Q: How does a nanobody grip a site that mixes greasy side chains, charged ones and exposed backbone? The target is cytochrome B561 from Pseudomonadota, possibly just one domain of it.

The target sequence is: MLNSTAQIETSNPSRLIRRLCKHWSHKFEVSFDDQQGRIAFGEAQCLLTAGTGSLTAQVQTEDEAQLTRMETVVADHLQRMSADETFNFVWQR

The starting nanobody is: EVQLVESGGRLVRTGGSLRLSCAASGYTDDFGSFGWFRQAPGKEREVVAAIEGIIESTWYADSVKGRFTISRDNAKNTVYLQMNSLKPEDTAVYYCARVRMRFDGGIVLTPGAYWGQGTQVTVSS

Predicted structure:
Amino acid sequence: MLNSTAQIETSNPSRLIRRLCKHWSHKFEVSFDDQQGRIAFGEAQCLLTAGTGSLTAQVQTEDEAQLTRMETVVADHLQRMSADETFNFVWQR
Amino acid sequence: EVQLVESGGRLVRTGGSLRLSCAASGYTDDFGSFGWFRQAPGKEREVVAAIEGIIESTWYADSVKGRFTISRDNAKNTVYLQMNSLKPEDTAVYYCARVRMRFDGGIVLTPGAYWGQGTQVTVSS
């Protein structure tokens, strides 16, 4: 498994978790509360963790091409879940 | 709402090959996953293959692994099941459906999905 992690600053990390997980819940299996979210993409997954003023997104995939794909998809969707904030994703592998 | 129609089933000899098609209508920009299921007479419907909507990873039941290949063509909104080295035990009605993959590795229908009429595959001795 390959991993990539990004942390973004946000005033409401729990709302981002809730909105993304609800958005994807009819297409993917999700599990979430105010502190964590998990989304299954077959053998791959995304884990979201709320911090103080921050959200950490971790993606796990089988190979590098899948990892790059998931980084892009997750970042794009998180950005769409906030009307007022612009996020800067710096993915660390 | 996605409508799915299966086709391509027919009678073939043991060792033969078939390709089944699952045509989706109304499907655009959907990251949905798809699965192929089958139901033999007197048996429960079982999942045989699935393909994930974003990264397109594949899953196969042990009974078909190495013989069946699931694929998709997004331009045609179609999912395929290539079935090789067919055996009489593969005789069944084959269905496609929208699915999601659970954390435990299980594959279930998405909410709101329904079964189509299916397509009959018969493998003779």
């Amino acid at each position: 498994m390959l991993n990539s992690t990004a942390q973004i600053e946000t005033s409401n990390p729990s709302r981002l978790i809730r909105r993304l997980c609800k958005h994807w819940s009819h297409k993917f299996e999700v599990s979430f509360d105010d502190q964590q979210g998990r989304i299954a993409f077959g053998e791959a997954q995304c884990l979201l963790t709320a911090g103080t003023g921050s959200l950490t997104a971790q993606v796990q995939t089988e190979d590098e091409a899948q990892l790059t794909r998931m980084e892009t998809v997750v970042a794009d969707h998180l950005q769409r879940m906030s009307a007022d904030e612009t996020f800067n994703f710096v993915w660390q592998r | 709402e996605v409508q799915l129609v299966e086709s391509g089933g027919r009678l073939v000899r043991t060792g033969g090959s078939l390709r089944l098609s699952c045509a989706a209508s109304g499907y655009t920009d959907d990251f949905g996953s798809f699965g192929w299921f089958r139901q033999a007479p007197g048996k429960e419907r079982e999942v045989v293959a699935a393909i994930e909507g974003i990264i397109e990873s594949t899953w196969y039941a042990d009974s078909v692994k190495g013989r069946f290949t699931i694929s998709r063509d997004n331009a045609k909104n179609t999912v395929y099941l290539q079935m090789n080295s067919l055996k009489p035990e593969d005789t069944a009605v084959y269905y496609c459906a929208r699915v999601r993959m659970r954390f435990d590795g299980g594959i279930v229908l998405t909410p709101g999905a329904y079964w189509g009429q299916g397509t009959q595959v018969t493998v003779s001795s």

A: It has to cover the nonpolar surface while finding partners for the polar groups it buries. Every structure and binding effect here is computed, not measured. Numbering is sequential along each chain, with no antibody scheme.

At the start, binder D30 in CDR1 forms a salt bridge with target K27, and binder F31 lies against target F28 and H77. CDR2 covers a patch around target F41 and M70, while CDR3 reaches the strands beside target E29. Each candidate is built on the best design so far, the template.

Q: Is complex formation favoured or disfavoured by E52N/I54V/M101Y?

A: Neither; predicted binding is about the same, so the template stays. Binder N52 gains target F28 and a hydrogen bond to the F41 backbone. Binder V54 loses target M70, but its backbone bonds to R69, which also forms a salt bridge with binder E56. Binder Y101 adds target F28 and backbone pairing with E29, while binder R102 loses its E29 contact. The contacts don't explain why the gains bring no advantage.

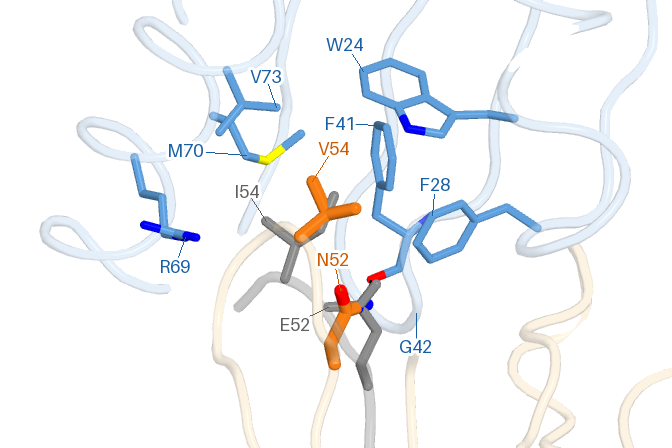
I54V and E52N near target F28, F41 and R69, with old side chains gray, new ones orange and target residues blue. Here and below, any dashes link polar atoms that lie close in one sampled model; the text follows the consensus of the predictions, so the two can differ.

Q: Imagine a version that differs from the template only by E52N. How does its affinity compare?

A: Lower affinity is predicted. Binder E52 rests against target F41, and with the shorter, neutral asparagine the complex cannot be placed reliably. The N52 contacts in the previous candidate may therefore depend on accompanying substitutions.

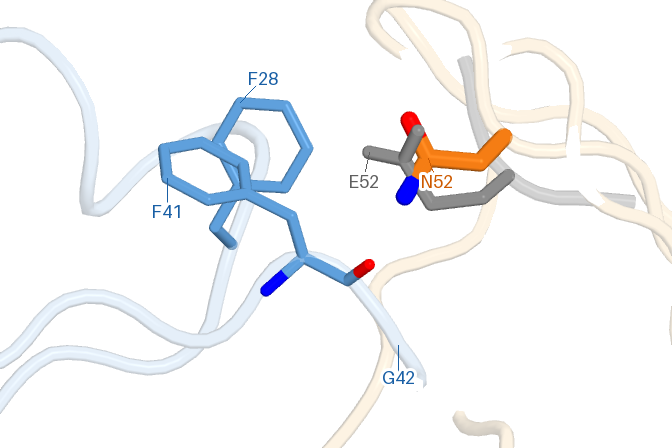
E52N beside target F28, F41 and G42.

Q: Does F31R/I55F/F103W make a better or a worse binder?

A: A far worse one, by prediction. In the template, F31 meets target F28 and H77, I55 meets target Q66 and M70, and F103 lies across the target strands. Adding charge at the first site and bulk at the others could spoil the fit, but no dependable structure shows which matters.

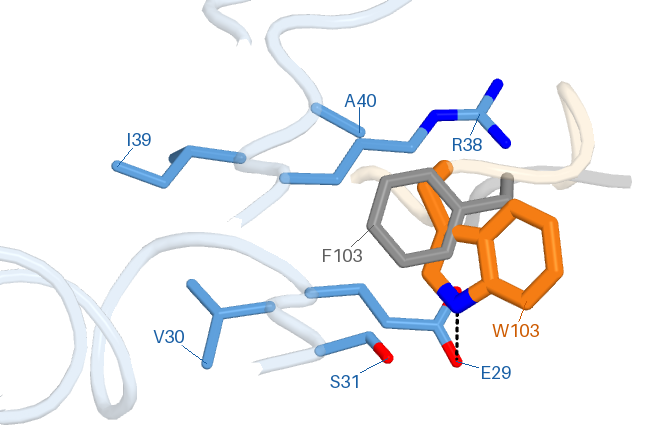
F103W among target E29, V30, S31, R38, I39 and A40.

Q: Suppose I'm considering ordering F31L/S33N/I54V. Does it bind better or worse than the template?

A: Worse; predicted binding drops. Binder S33 has no steady partner to lose, but F31 and I54 both touch target F28, and both become smaller. Thinner hydrophobic cover is a possible cause, though the new arrangement is uncertain.

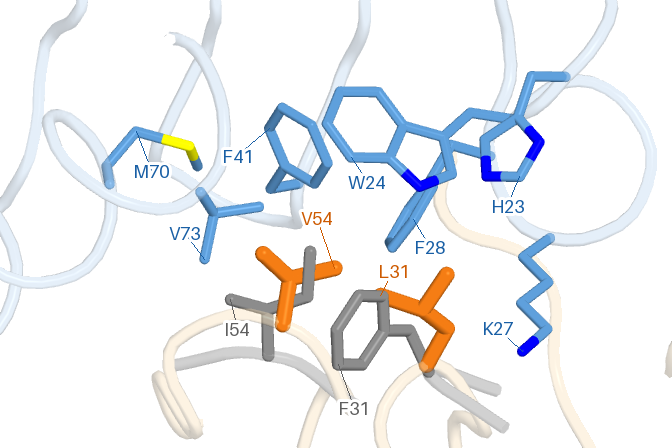
I54V and F31L near target W24, F28, F41 and M70.

Q: How does D30E/S57Y/V99Y compare with the template in affinity?

A: It is predicted to fall short. The acid paired with target K27 grows longer, and large rings replace binder S57, which grazes target F41 and Q66, and binder V99, which grazes K27. Crowding is plausible, but the model is too unsettled to confirm it.

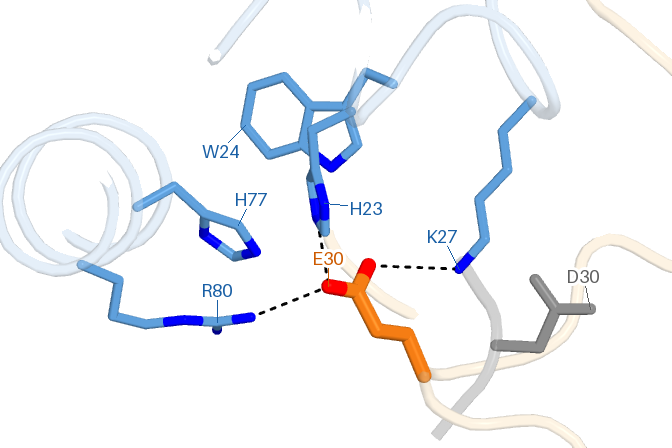
D30E near target W24, K27 and H77.

Q: Is S33N/E52N/I54V a gain-of-affinity combination?

A: Yes, predicted affinity improves greatly, and this becomes the template. Where serine had no steady contact, binder N33 hydrogen-bonds to the target K27 backbone. Binder N52 bonds to the target F41 backbone, and both asparagines lean on target F28. Binder V54 gives up target M70, keeps F28, F41 and V73, and bonds through its backbone to R69. Elsewhere, binder E56 pairs with target R69, binder R100 gains target H26 and E29, and binder I55 loses target Q66.

Short, neutral amides suit exposed backbone because they can donate and accept hydrogen bonds without burying a charge. Yet each of these substitutions also appears in a candidate that ranks worse, so the benefit seems to lie in the combination.

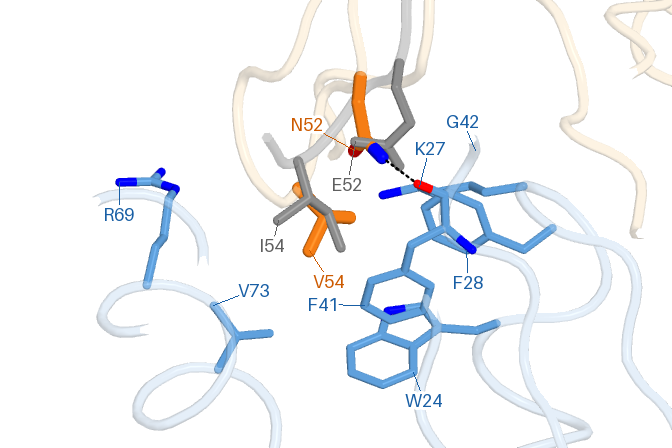
I54V and E52N near target K27, F28, F41 and R69.

Q: Does N33V/M101E/R102Y favour or disfavour the complex?

A: It is strongly disfavoured in the prediction, with no reliable binding geometry. Valine cannot make the side-chain hydrogen bond of binder N33. Binder M101, now pairing backbones with target K27 and E29 and touching F28 and G42, becomes an acid, while binder R102 loses its positive charge beside target E29. Repulsion from that glutamate may contribute.

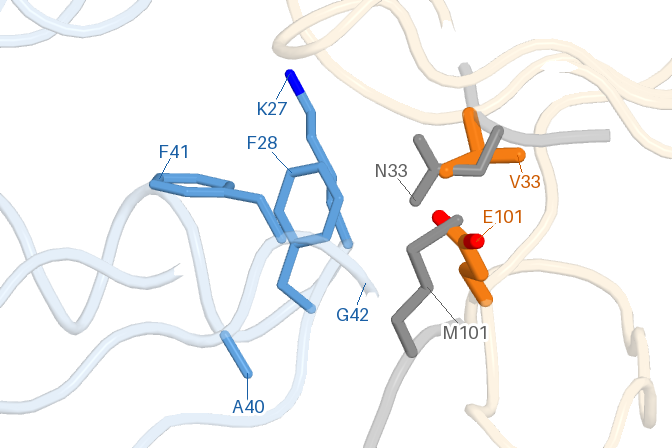
M101E and N33V near target K27, F28 and G42.

Q: Picture the template with only N52G/I55L/T110E changed. What happens to affinity?

A: It is computed to be much lower. Binder G52 holds neither target F28 nor the F41 backbone. Binder L55 keeps target M70 and adds Q66, and binder E110 sits more firmly against target H26 than threonine does. Since those positions gain contact, losing the asparagine is the likeliest cause, though it isn't isolated.

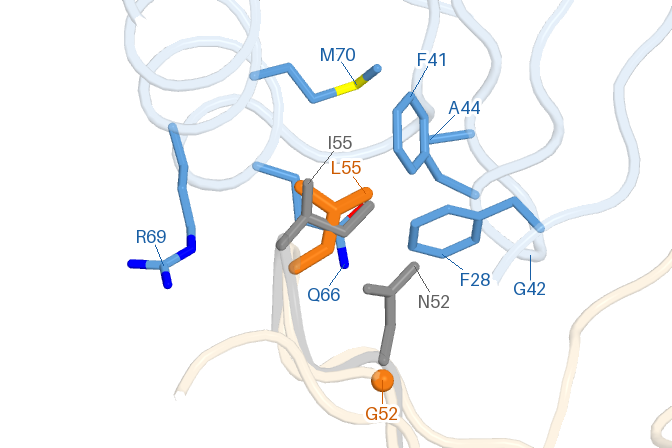
I55L and N52G near target F28, F41, Q66 and M70.

Q: Is the binder better or worse with M101R alone?

A: Much worse, according to the prediction. Binder R101 keeps methionine's contacts and even adds target F41. However, binder V54 loses target V73, R100 loses target E29, and F103 loses target I39. Fitting a long, charged side chain against aromatic surface probably costs hydration and disturbs the neighbours.

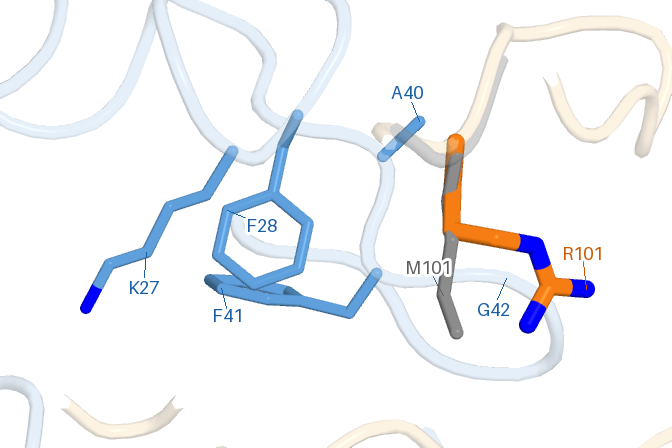
M101R beside target K27, F28, F41 and G42.

Q: If I order N52G/I55L/S57G, should I expect better or worse binding?

A: Expect far worse. The amide linking binder 52 to target F28 and F41 is gone again, along with the light touch of binder S57 on target F41 and Q66. The glycines may also loosen CDR2. No trustworthy structure emerges, and because I55L again accompanies N52G, their effects can't be separated.

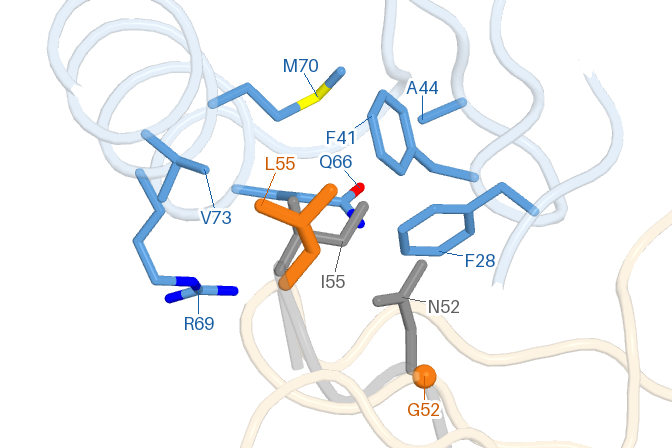
I55L and N52G near target F41, A44, Q66 and M70.

Q: How does F103L measure up to the template?

A: It falls far short in predicted affinity. Binder F103 spreads over target E29, V30, S31, R38, I39 and A40, with a backbone hydrogen bond to E29. The leucine version has no clear placement. Being hydrophobic is apparently not enough here; the strands seem to need a broad, flat ring.

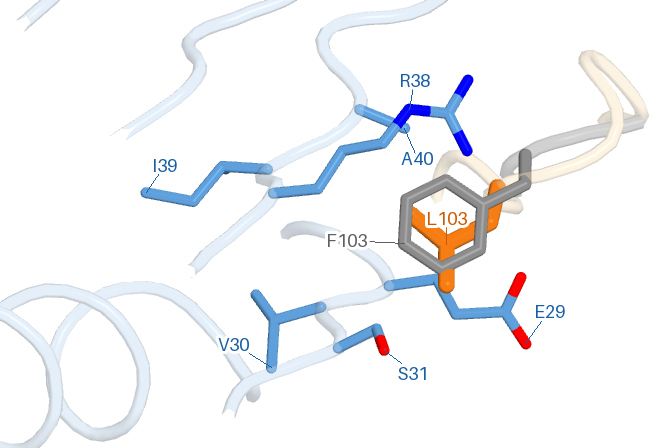
F103L among target E29, V30, S31, R38, I39 and A40.

Q: Does G32D/S57T/T110A bring a gain in affinity?

A: Yes, modelled affinity improves, and all three substitutions enter the template. Binder G32 only brushes target K27, whereas D32 forms a salt bridge with it. Binder D29 also pairs with that lysine as D30 lets go, and binder F31 settles against it. Binder T57 makes fuller contact with target Q66, while A110, like the threonine, hardly reaches target H26. Binder V54 loses target V73, and M101 loses target G42. The acids gathered around the lysine offer a plausible explanation, but no substitution is tested alone.

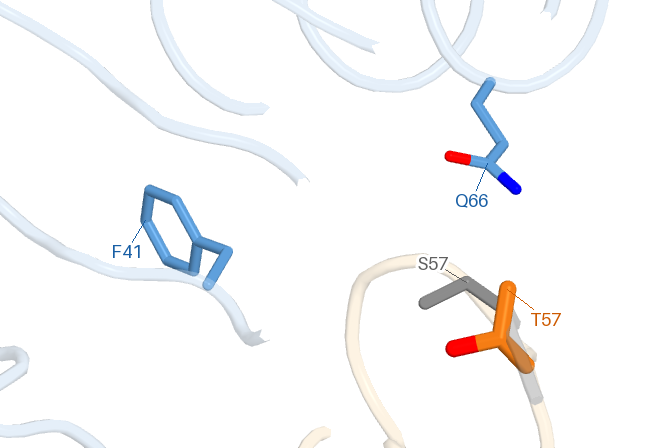
S57T beside target F41 and Q66.

Q: Is complex formation favoured or disfavoured by M101Y on its own?

A: Favoured, by prediction, and it joins the template. Binder Y101 keeps the backbone pairing with target K27 and E29 and the contact with F28, and recovers G42. Arginine also reaches target G42 yet fares badly, so the advantage probably comes from covering this loop with an uncharged ring. The same substitution is part of the first candidate, which shows no gain, so context may matter.

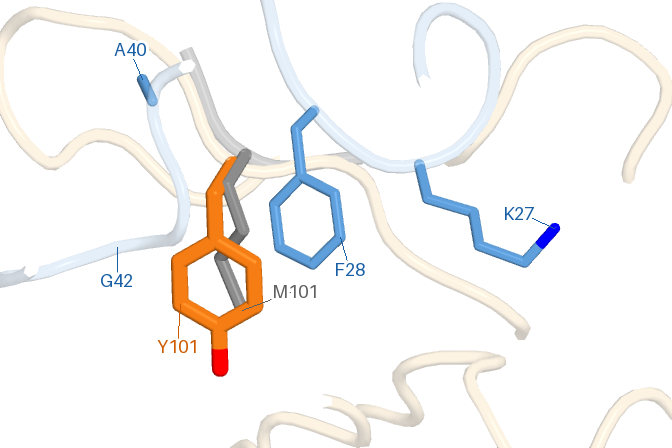
M101Y beside target K27, F28, A40 and G42.

Q: Imagine adding D29N/N52T/I55P. Where does affinity stand?

A: Far below the template's, as computed. Binder 29 loses the charge that pairs with target K27, and threonine at 52 may not reach the target F41 backbone. Binder I55, by now nestled among target F41, E43, A44, Q66 and M70, becomes a proline that could reshape CDR2. Without a credible structure, any of these could be responsible.

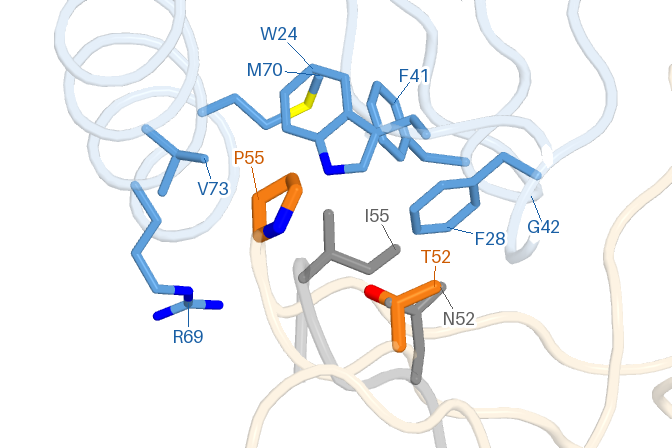
I55P and N52T near target F28, F41, R69 and M70.

Q: Does N52G/R100Q/R102W give a better or a worse binder?

A: A much worse one is predicted, with its orientation unresolved. Besides removing the N52 amide, it replaces binder R100, which hydrogen-bonds to the target S25 backbone and runs along H26 through E29. Glutamine may be too short for that span. Binder R102 only skims target E29 and A40, and the tryptophan's share is unknown.

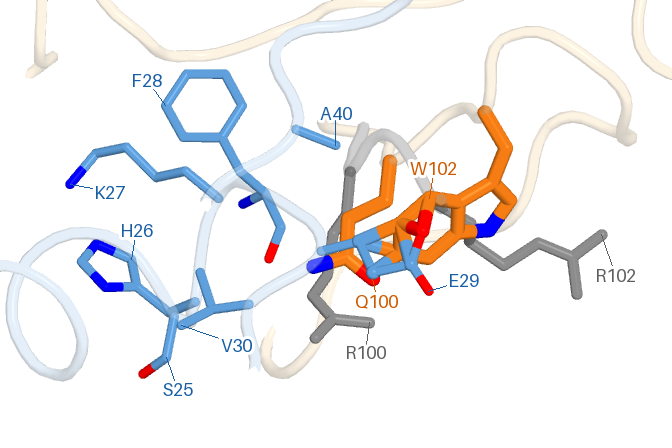
R100Q and R102W near target S25, H26, E29 and A40.

Q: And if I order D29W/N33M/F103Y, does binding improve or drop?

A: Predicted binding drops sharply. Binder W29 loses the salt bridge to target K27, although binder D30 picks one up. Binder M33 touches target K27 and F28 but lacks asparagine's hydrogen bond, and binder F31 comes away from target W24, K27 and H77. Binder Y103 keeps the ring's contacts and adds hydrogen bonds to the backbone of target V30 and S31. The losses in CDR1 may outweigh these, leaving the tyrosine's own effect open.

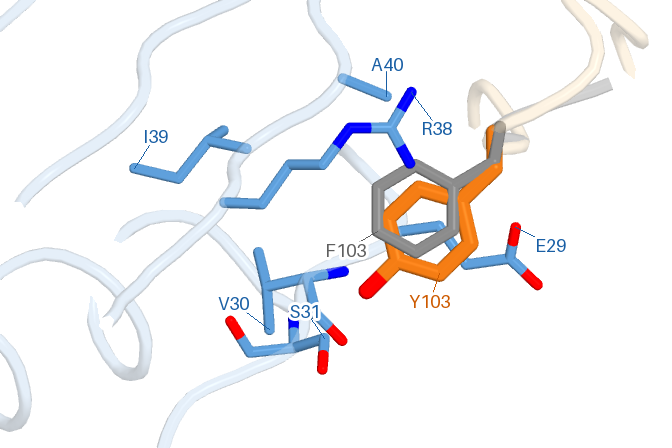
F103Y among target E29, V30, S31, R38, I39 and A40.

Q: Which design is best overall?

A: The one carrying G32D/S33N/E52N/I54V/S57T/M101Y/T110A. It is predicted to bind far better than the start, and its interface is modelled with confidence.

Its sequence is: EVQLVESGGRLVRTGGSLRLSCAASGYTDDFDNFGWFRQAPGKEREVVAAINGVIETTWYADSVKGRFTISRDNAKNTVYLQMNSLKPEDTAVYYCARVRYRFDGGIVLAPGAYWGQGTQVTVSS

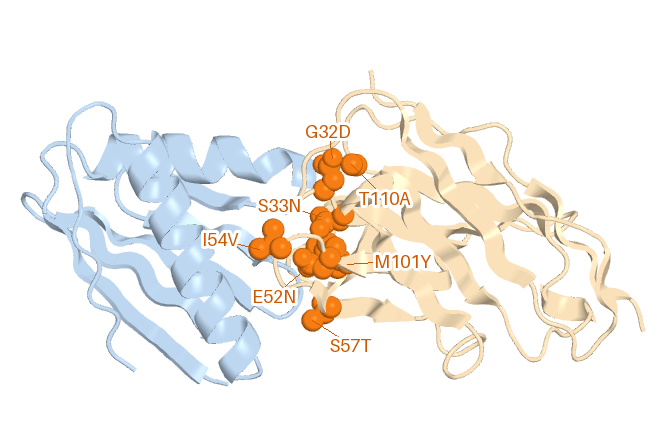
The whole final complex, with the target pale blue, the binder pale orange and side chains that differ from the start as orange spheres.

Q: What does this target want from a binder?

A: The predictions favour acids facing its basic residues: binder D29 and D32 at target K27, and binder E56 at target R69. They favour asparagines at binder 33 and 52, which bond to target backbone while flanking F28. Hydrophobic binder F31, V54 and I55 cover the surface around target W24, F41 and M70. In CDR3, they favour the long R100 along target S25 to E29, an uncharged aromatic at 101, and phenylalanine at 103 across the strands.

The clearest things to avoid are arginine at binder 101, leucine at 103, and E52N without its companion substitutions. With less certainty, since the changes come in groups, the predictions also argue against an acid at 101, losing the F31 ring, or replacing either asparagine once both are in place.